Student: An asparagine sits between two consecutive prolines and a glycine on our target, deoxyuridine 5'-triphosphate nucleotidohydrolase from Microsporidia. We have a nanobody to vary against this enzyme.

The target sequence is: MTVSEIRVRKINPRAKIPKRQSEGAAGYDIHSVESGRIPPNGRKSVRTGLAWDVPQSVVGLVFGRSGLALRNWIEVVETCVHPGEDKELVITLVNNGREVFEYEESSRIAQLVFVPVLSCEIDLVESLDLTERGCLGFGSTGMK

The starting nanobody is: EVQLVESGGGLVQAGGSLRLSCVASGIIIRDLAMAWYRQPPGNERDWVATIRGSNTAYADSVKGRFTVSRDNAKNTLYLQMNSLEPEDTATYYCWDTENDIWGQGTLVTVSS

Computed backbone of the complex, before any changes:
Amino acid sequence: MTVSEIRVRKINPRAKIPKRQSEGAAGYDIHSVESGRIPPNGRKSVRTGLAWDVPQSVVGLVFGRSGLALRNWIEVVETCVHPGEDKELVITLVNNGREVFEYEESSRIAQLVFVPVLSCEIDLVESLDLTERGCLGFGSTGMK
Amino acid sequence: EVQLVESGGGLVQAGGSLRLSCVASGIIIRDLAMAWYRQPPGNERDWVATIRGSNTAYADSVKGRFTVSRDNAKNTLYLQMNSLEPEDTATYYCWDTENDIWGQGTLVTVSS
């Protein structure tokens, strides 16, 4: 299945529409719609002003930006954008550094990557048959 | 309604001690990242200390003299200030870093 578009809605008119970080990059820059500061050991939920309409076969994964992690010791609390959600994407940042981290409106605070997902049934079994190619699936009395 | 109310400020001689309190209502601070800031006269607010869980962090200018703590049963954040110096004179603010909620501040004046 090929997904050619993902819809996004501005909740705040000042929100920035994400763009790819560069040609061929998997991630889209996510911007703050507000300014703020996070002291050492502080935690802050940062608004993006955007709500996403993600197809059922896709999930949006939110990651930190490597520059923020390496230079500023800023960690993004893991979050996902699921299909069927109609709420503002909020990015939670933790400052693990020793200095106050300041960000401005339109600062790039995270990246968003869309990935395809599988819907799998989970089958609870008593044991896994490792004497046959154990990766053949569950309930696999070894059979197809 | 969420409120943070600081108290415990006042006039103190250099070398003295004070303990500031910040009582929270409308939120439970146990699992929040809470901070103290101070605003010296005519200056911007400066970070003083942060507590998140059992982890604490301090600005270099107060390290070793100030201690941030929390009483979860009273939903209260504390700042114990020892060996106070005239440069510590400021209005001290309690801040919920996660929800961006500030108290109204309490004035500390350290006389030489």

Tutor: That asparagine is target Asn41. Numbering runs sequentially along each chain, without any antibody scheme. All structures here are computed, and each effect rests on a prediction model's rating of the interface, with nothing measured. The starting nanobody, our first running best, has no reliable predicted placement on the target.

Student: What does L32N/T97S do, in the binder's CDR1 and CDR3?

Tutor: Without a placement, neither Leu32 nor Thr97 has known partners. The variant underperforms in silico. It is also unplaced, so no contacts explain the drop.

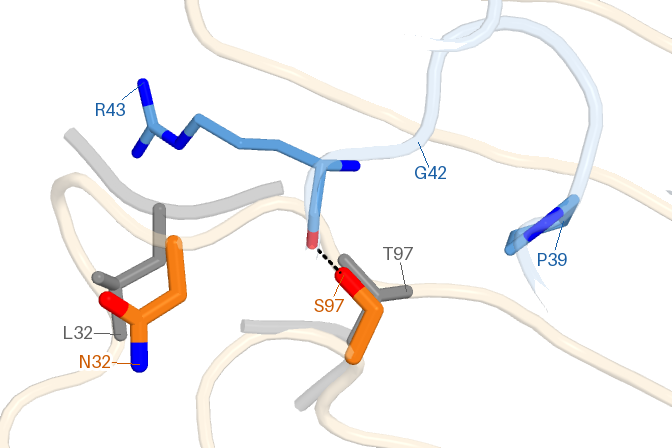
T97S and L32N near target Pro39, Gly42 and Arg43, with old side chains gray, new ones orange and target residues blue. In every panel, a dashed line is a polar contact in that particular model; some don't hold up in repeat predictions, and the text doesn't count them.

Student: And L32Q alone?

Tutor: Leu32, still without an assignable contact, becomes a polar residue. Predicted binding is about unchanged, and the pose stays uncertain. The starting design remains the running best.

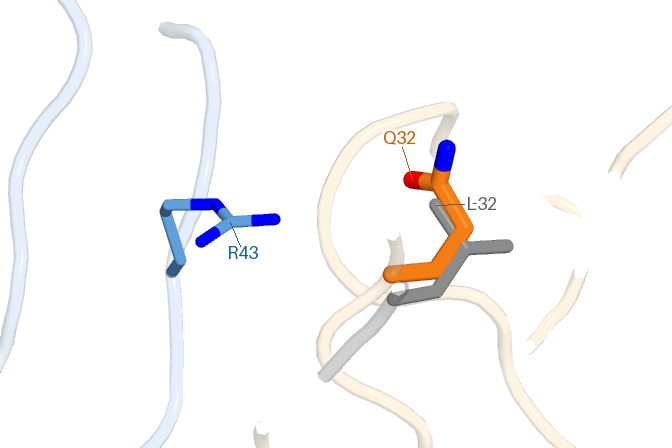
L32Q beside target Arg43.

Student: R52L/E98D removes a positive charge in CDR2 and shortens an acid in CDR3. How does it fare?

Tutor: We can't yet say what Arg52 or Glu98 touches. The predicted effect is negative. With the complex still unsettled, the cause is unclear.

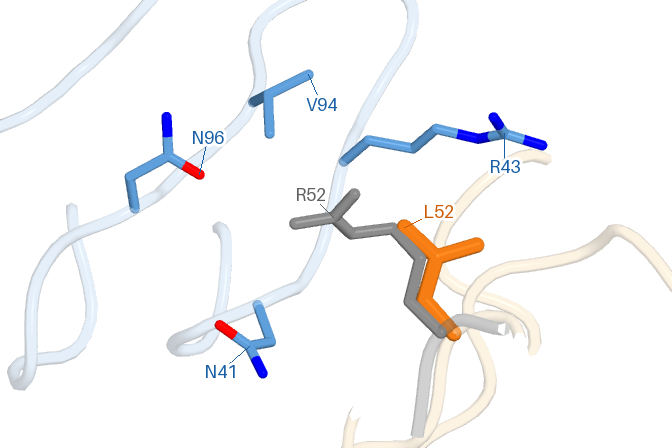
R52L near target Asn41, Arg43, Val94 and Asn96.

Student: What about T50W/D100T?

Tutor: Thr50 in CDR2 gains a bulky ring and Asp100 in CDR3 loses its charge; neither has established partners. By the model, this variant is less likely to bind. No dependable interface emerges to show why.

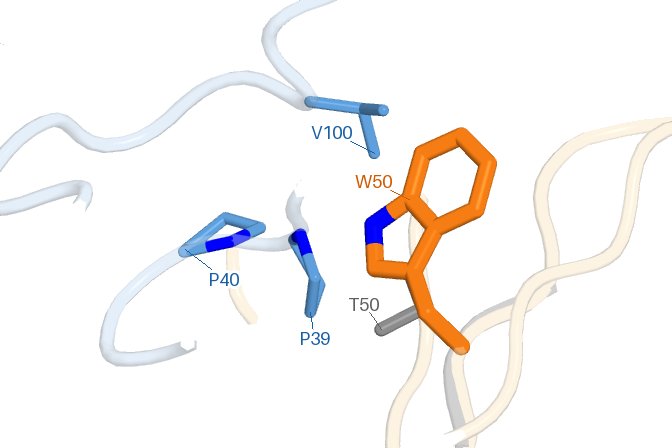
T50W near target Pro39, Pro40 and Val100, with the old binder laid onto the new pose.

Student: A57G/D100E keeps that charge. What happens?

Tutor: Ala57 in CDR2, like Asp100, has no trustworthy contacts so far. The pair is predicted to impair binding, again with no firm pose. Glycine might loosen CDR2, but its effect isn't isolated.

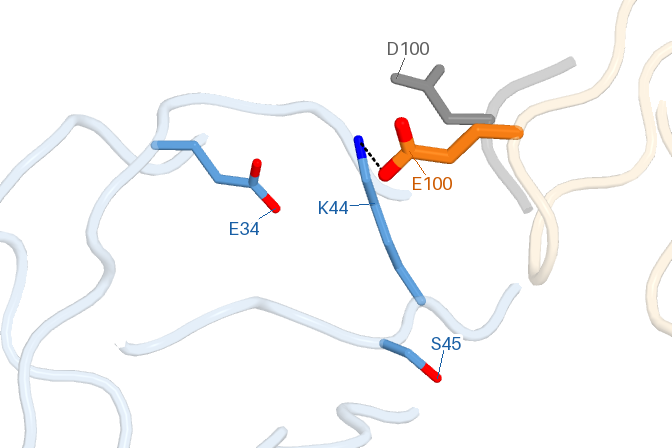
D100E near target Glu34, Lys44 and Ser45.

Student: And L32N/E98D, which recombines two earlier substitutions?

Tutor: The partners of Leu32 and Glu98 remain unknown. This one underperforms in silico and stays unplaced. Neither substitution has appeared alone, so we can't divide the blame.

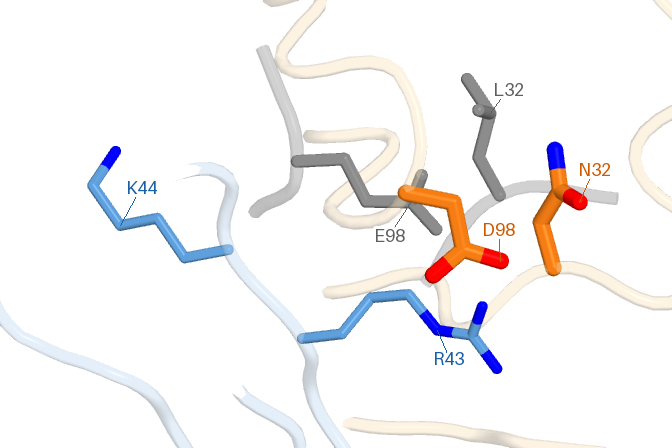
E98D and L32N near target Arg43 and Lys44.

Student: What if CDR3 takes T97R/E98H?

Tutor: That makes the loop more positive at two positions with undefined contacts. The predicted effect is negative. Repulsion from target Arg43 and Lys44 is conceivable, but there is no credible pose to support it.

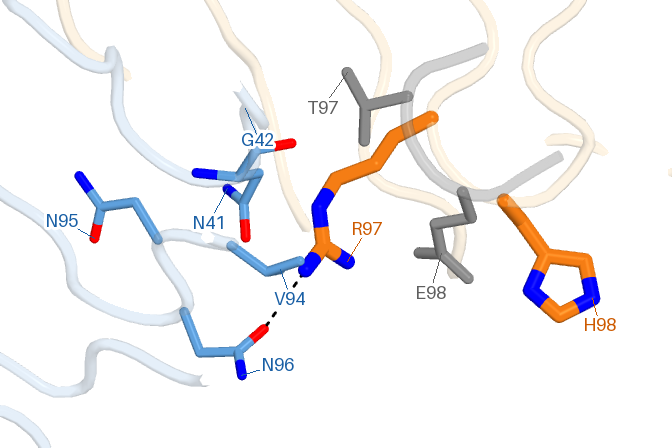
T97R and E98H near target Asn41, Gly42, Val94 and Asn96, with the old binder laid onto the new pose.

Student: Then how about the opposite charge, in A57M/T97E?

Tutor: Ala57 and Thr97, both small and without known partners, become longer. The model finds this variant less likely to bind and cannot place it. Adding an acid is evidently not enough in this pairing.

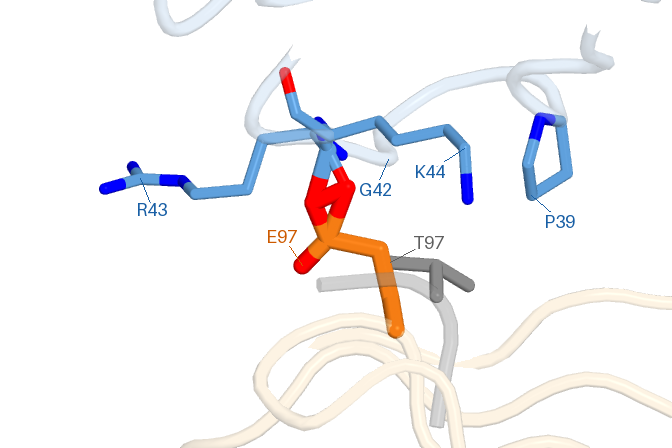
T97E near target Pro39, Gly42, Arg43 and Lys44.

Student: What does W95Q do?

Tutor: It replaces a large aromatic at the base of CDR3, whose contacts are likewise unknown. The variant is far more likely to bind, by the model, and becomes the running best. A credible pose appears, with Gln95 just grazing target Pro39. So light a contact hardly explains the gain; perhaps tryptophan's bulk obstructs the approach or holds CDR3 in an unsuitable shape.

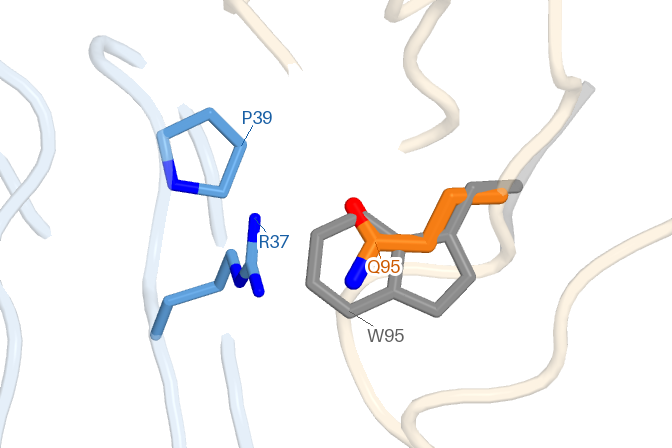
W95Q near target Arg37 and Pro39.

Student: With Gln95 carried forward, what about L32Y/T50Q?

Tutor: Binder Leu32 only brushes target Arg43, while Thr50 hydrogen-bonds to the backbone of Pro40 and rests against Asn41. The predicted effect is strongly negative, and the pose is lost. Glutamine may be too long to reproduce threonine's close fit, though Tyr32 could also be responsible.

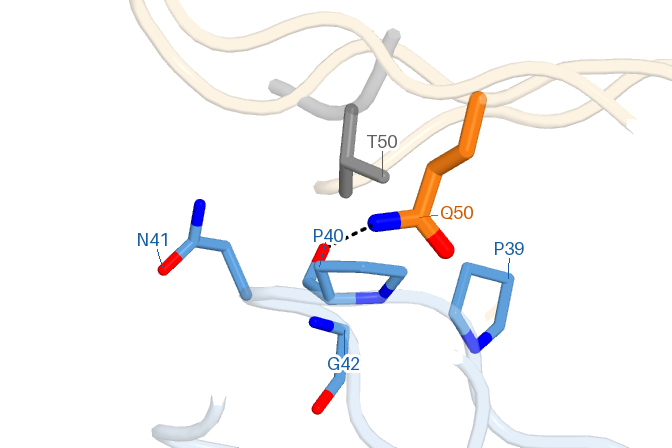
T50Q near target Pro39, Pro40, Asn41 and Gly42.

Student: And T56P/T97V?

Tutor: Thr56 in CDR2 lightly touches target Asn41. Thr97 lies against Pro39 and Gly42 and hydrogen-bonds to the backbone of Arg43. The pair is predicted to improve binding and becomes the running best.

Pro56 still only grazes Asn41. Val97 keeps the Pro39 packing and makes a backbone hydrogen bond to Lys44. Binder Glu98 trades its backbone bond with Arg43 for one with Lys44, which it also leans on. Binder Ala57 gains packing with Asn41, while Ala33 loses it with Arg43, and Tyr37 with Pro39. Valine resembles threonine in shape but is nonpolar, so it may suit the proline ring and let CDR3 shift along the target strand. Neither substitution is isolated, however.

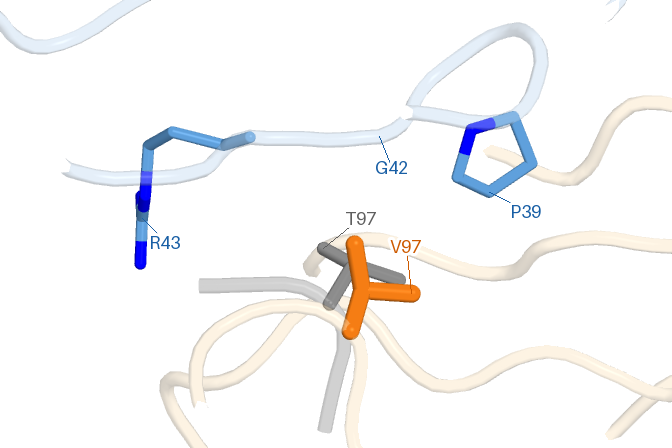
T97V near target Pro39, Gly42 and Arg43.

Student: From there, what does V97S/D100N do?

Tutor: Val97 has those contacts with Pro39 and Lys44, and binder Asp100 just reaches Lys44. The variant underperforms badly in silico, with no reliable pose. Serine offers less surface to the proline, and asparagine gives up a negative charge near the lysine; either could matter.

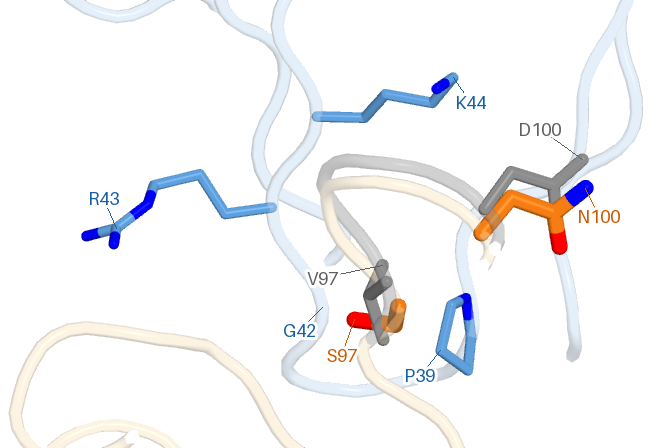
V97S and D100N near target Pro39, Gly42, Arg43 and Lys44.

Student: What about changing only that aspartate, with D100P?

Tutor: Its sole contact is that faint one with Lys44. The substitution is predicted to impair binding severely, and the placement dissolves. Proline removes both the charge and a backbone NH while restricting the loop, so the cause may be CDR3 shape as much as lost attraction.

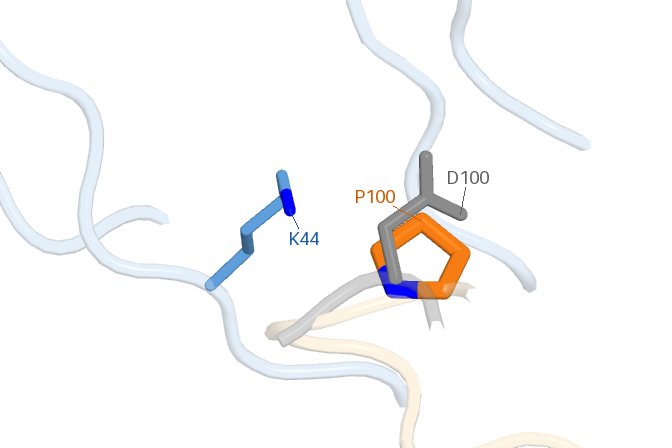
D100P beside target Lys44, with the variant laid onto the earlier design's pose.

Student: L32I/R52K looks conservative. How does it come out?

Tutor: Leu32 skims target Arg43. Binder Arg52 hydrogen-bonds to both the backbone and side chain of Asn41, although it sits near the like-charged Arg43. By the model, the variant is much less likely to bind and has no settled pose. Lysine keeps the charge but lacks arginine's broad array of hydrogen-bond donors. That is a plausible cause, though Ile32 may contribute.

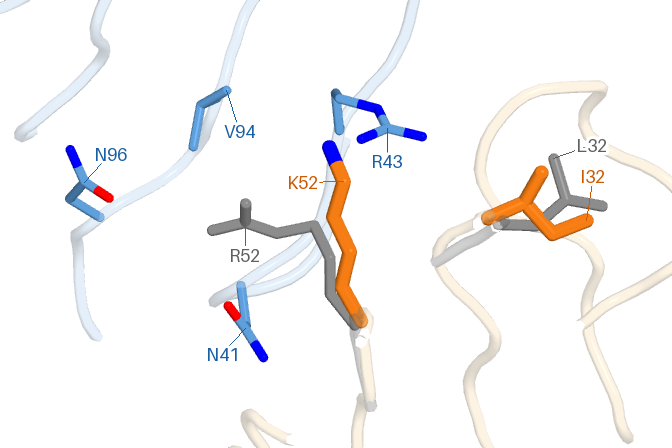
R52K and L32I near target Asn41, Arg43, Val94 and Asn96.

Student: What happens with M34I/P56I?

Tutor: Met34 in CDR1 has no consistent target contact, and Pro56 grazes Asn41. The predicted effect is positive, making this the running best. Ile34 also stays clear of the target, and Ile56 touches Asn41 just as lightly. Nearby, binder Thr50 gains a backbone hydrogen bond with Asn41, and Ala57 moves its packing from Asn41 to Pro40. The benefit may come indirectly, through a small adjustment of CDR2.

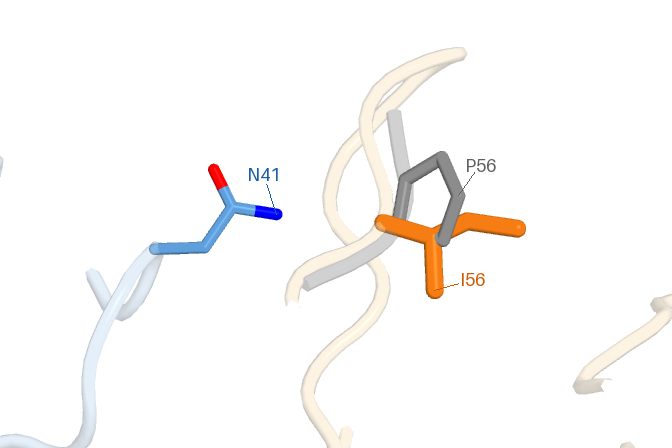
P56I beside target Asn41.

Student: And if I34M restores the methionine while Ile56 stays?

Tutor: Ile34 has no lasting contact to give up. The reversal underperforms by a wide margin in silico. Met34 makes none either, and binder Arg52 even gains packing against Asn41, so contacts don't explain the loss. This does isolate a preference for isoleucine, at least alongside Ile56. Position 34 usually faces a nanobody's core, where it may support the binding loops.

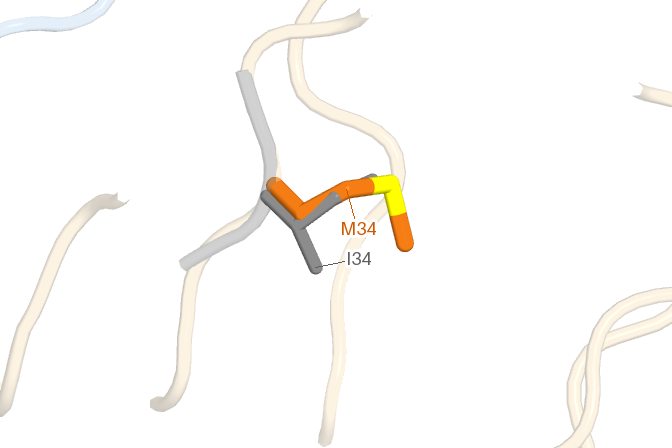
I34M, with no target residue close enough to be drawn.

Student: Back on the running best, what does R52Y do?

Tutor: It replaces the arginine that holds Asn41 by both backbone and side chain. The predicted effect is strongly negative. Tyr52 instead hydrogen-bonds to target Arg43 and lies against it, while binder Asp31 loses its backbone bond to that residue. The new contacts apparently cannot compensate for those given up.

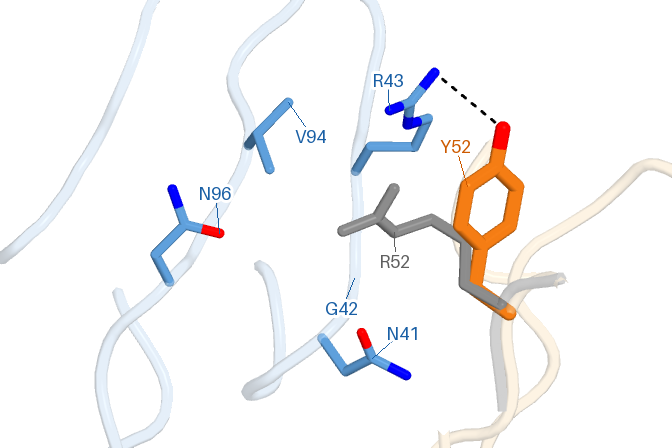
R52Y near target Asn41, Gly42, Arg43, Val94 and Asn96.

Student: And R52W?

Tutor: The same two bonds to Asn41 are at stake. Tryptophan is predicted to impair binding greatly, and no dependable pose remains. Together with the leucine, lysine and tyrosine variants, this suggests that arginine's reach and donor geometry matter more than bulk or charge alone.

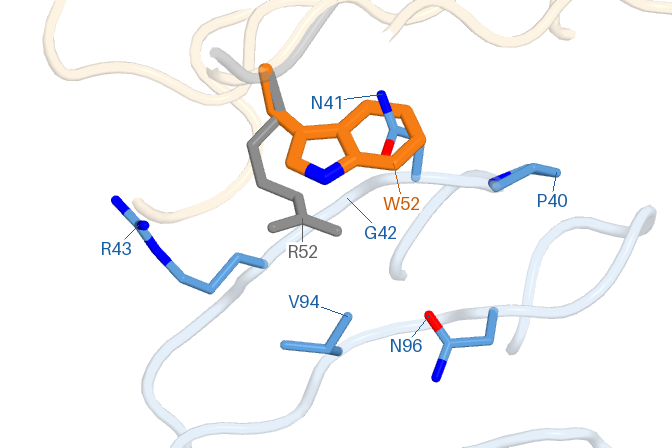
R52W near target Pro40, Asn41, Gly42 and Arg43, with the variant laid onto the earlier design's pose.

Student: Which design is best overall?

Tutor: The one carrying M34I/T56I/W95Q/T97V relative to the start. It is far more likely to bind, by the model, and its interface is predicted with confidence.

Its sequence is: EVQLVESGGGLVQAGGSLRLSCVASGIIIRDLAIAWYRQPPGNERDWVATIRGSNIAYADSVKGRFTVSRDNAKNTLYLQMNSLEPEDTATYYCQDVENDIWGQGTLVTVSS

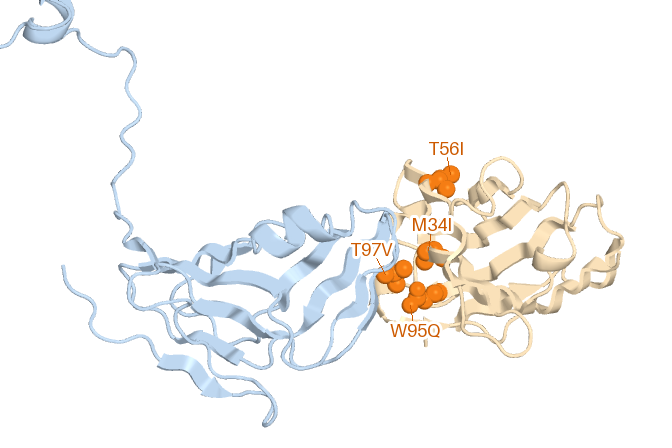
The whole final complex, with the target pale blue, the binder pale orange and side chains that differ from the start as orange spheres.

Student: So what does this target want from a binder?

Tutor: The predictions favor a close fit to target Pro39 through Ser45, with many hydrogen bonds involving backbone. Asn41 is the polar centre, held by binder Arg52, Thr50 and Asn55; Thr50 also bonds to the backbone of Pro40. The prolines take nonpolar surfaces: framework Trp47 covers both, along with target Val100, while Val97 meets Pro39 and Ala57 meets Pro40. Small Ala33 fits against Gly42. Along the strand, binder Asp31 makes a backbone bond to Arg43, Val97 and Glu98 make them to Lys44, and Glu98 also packs against Lys44 and Ser45 and hydrogen-bonds to the serine.

The model also favors residues with little or no contact: Gln95, Ile34 and Asp100. It disfavors tryptophan at 95, proline at 100, aromatics at 52, and methionine at 34 alongside Ile56. Larger side chains at 50, lysine at 52 and serine at 97 also look best avoided, though that evidence comes only from paired substitutions.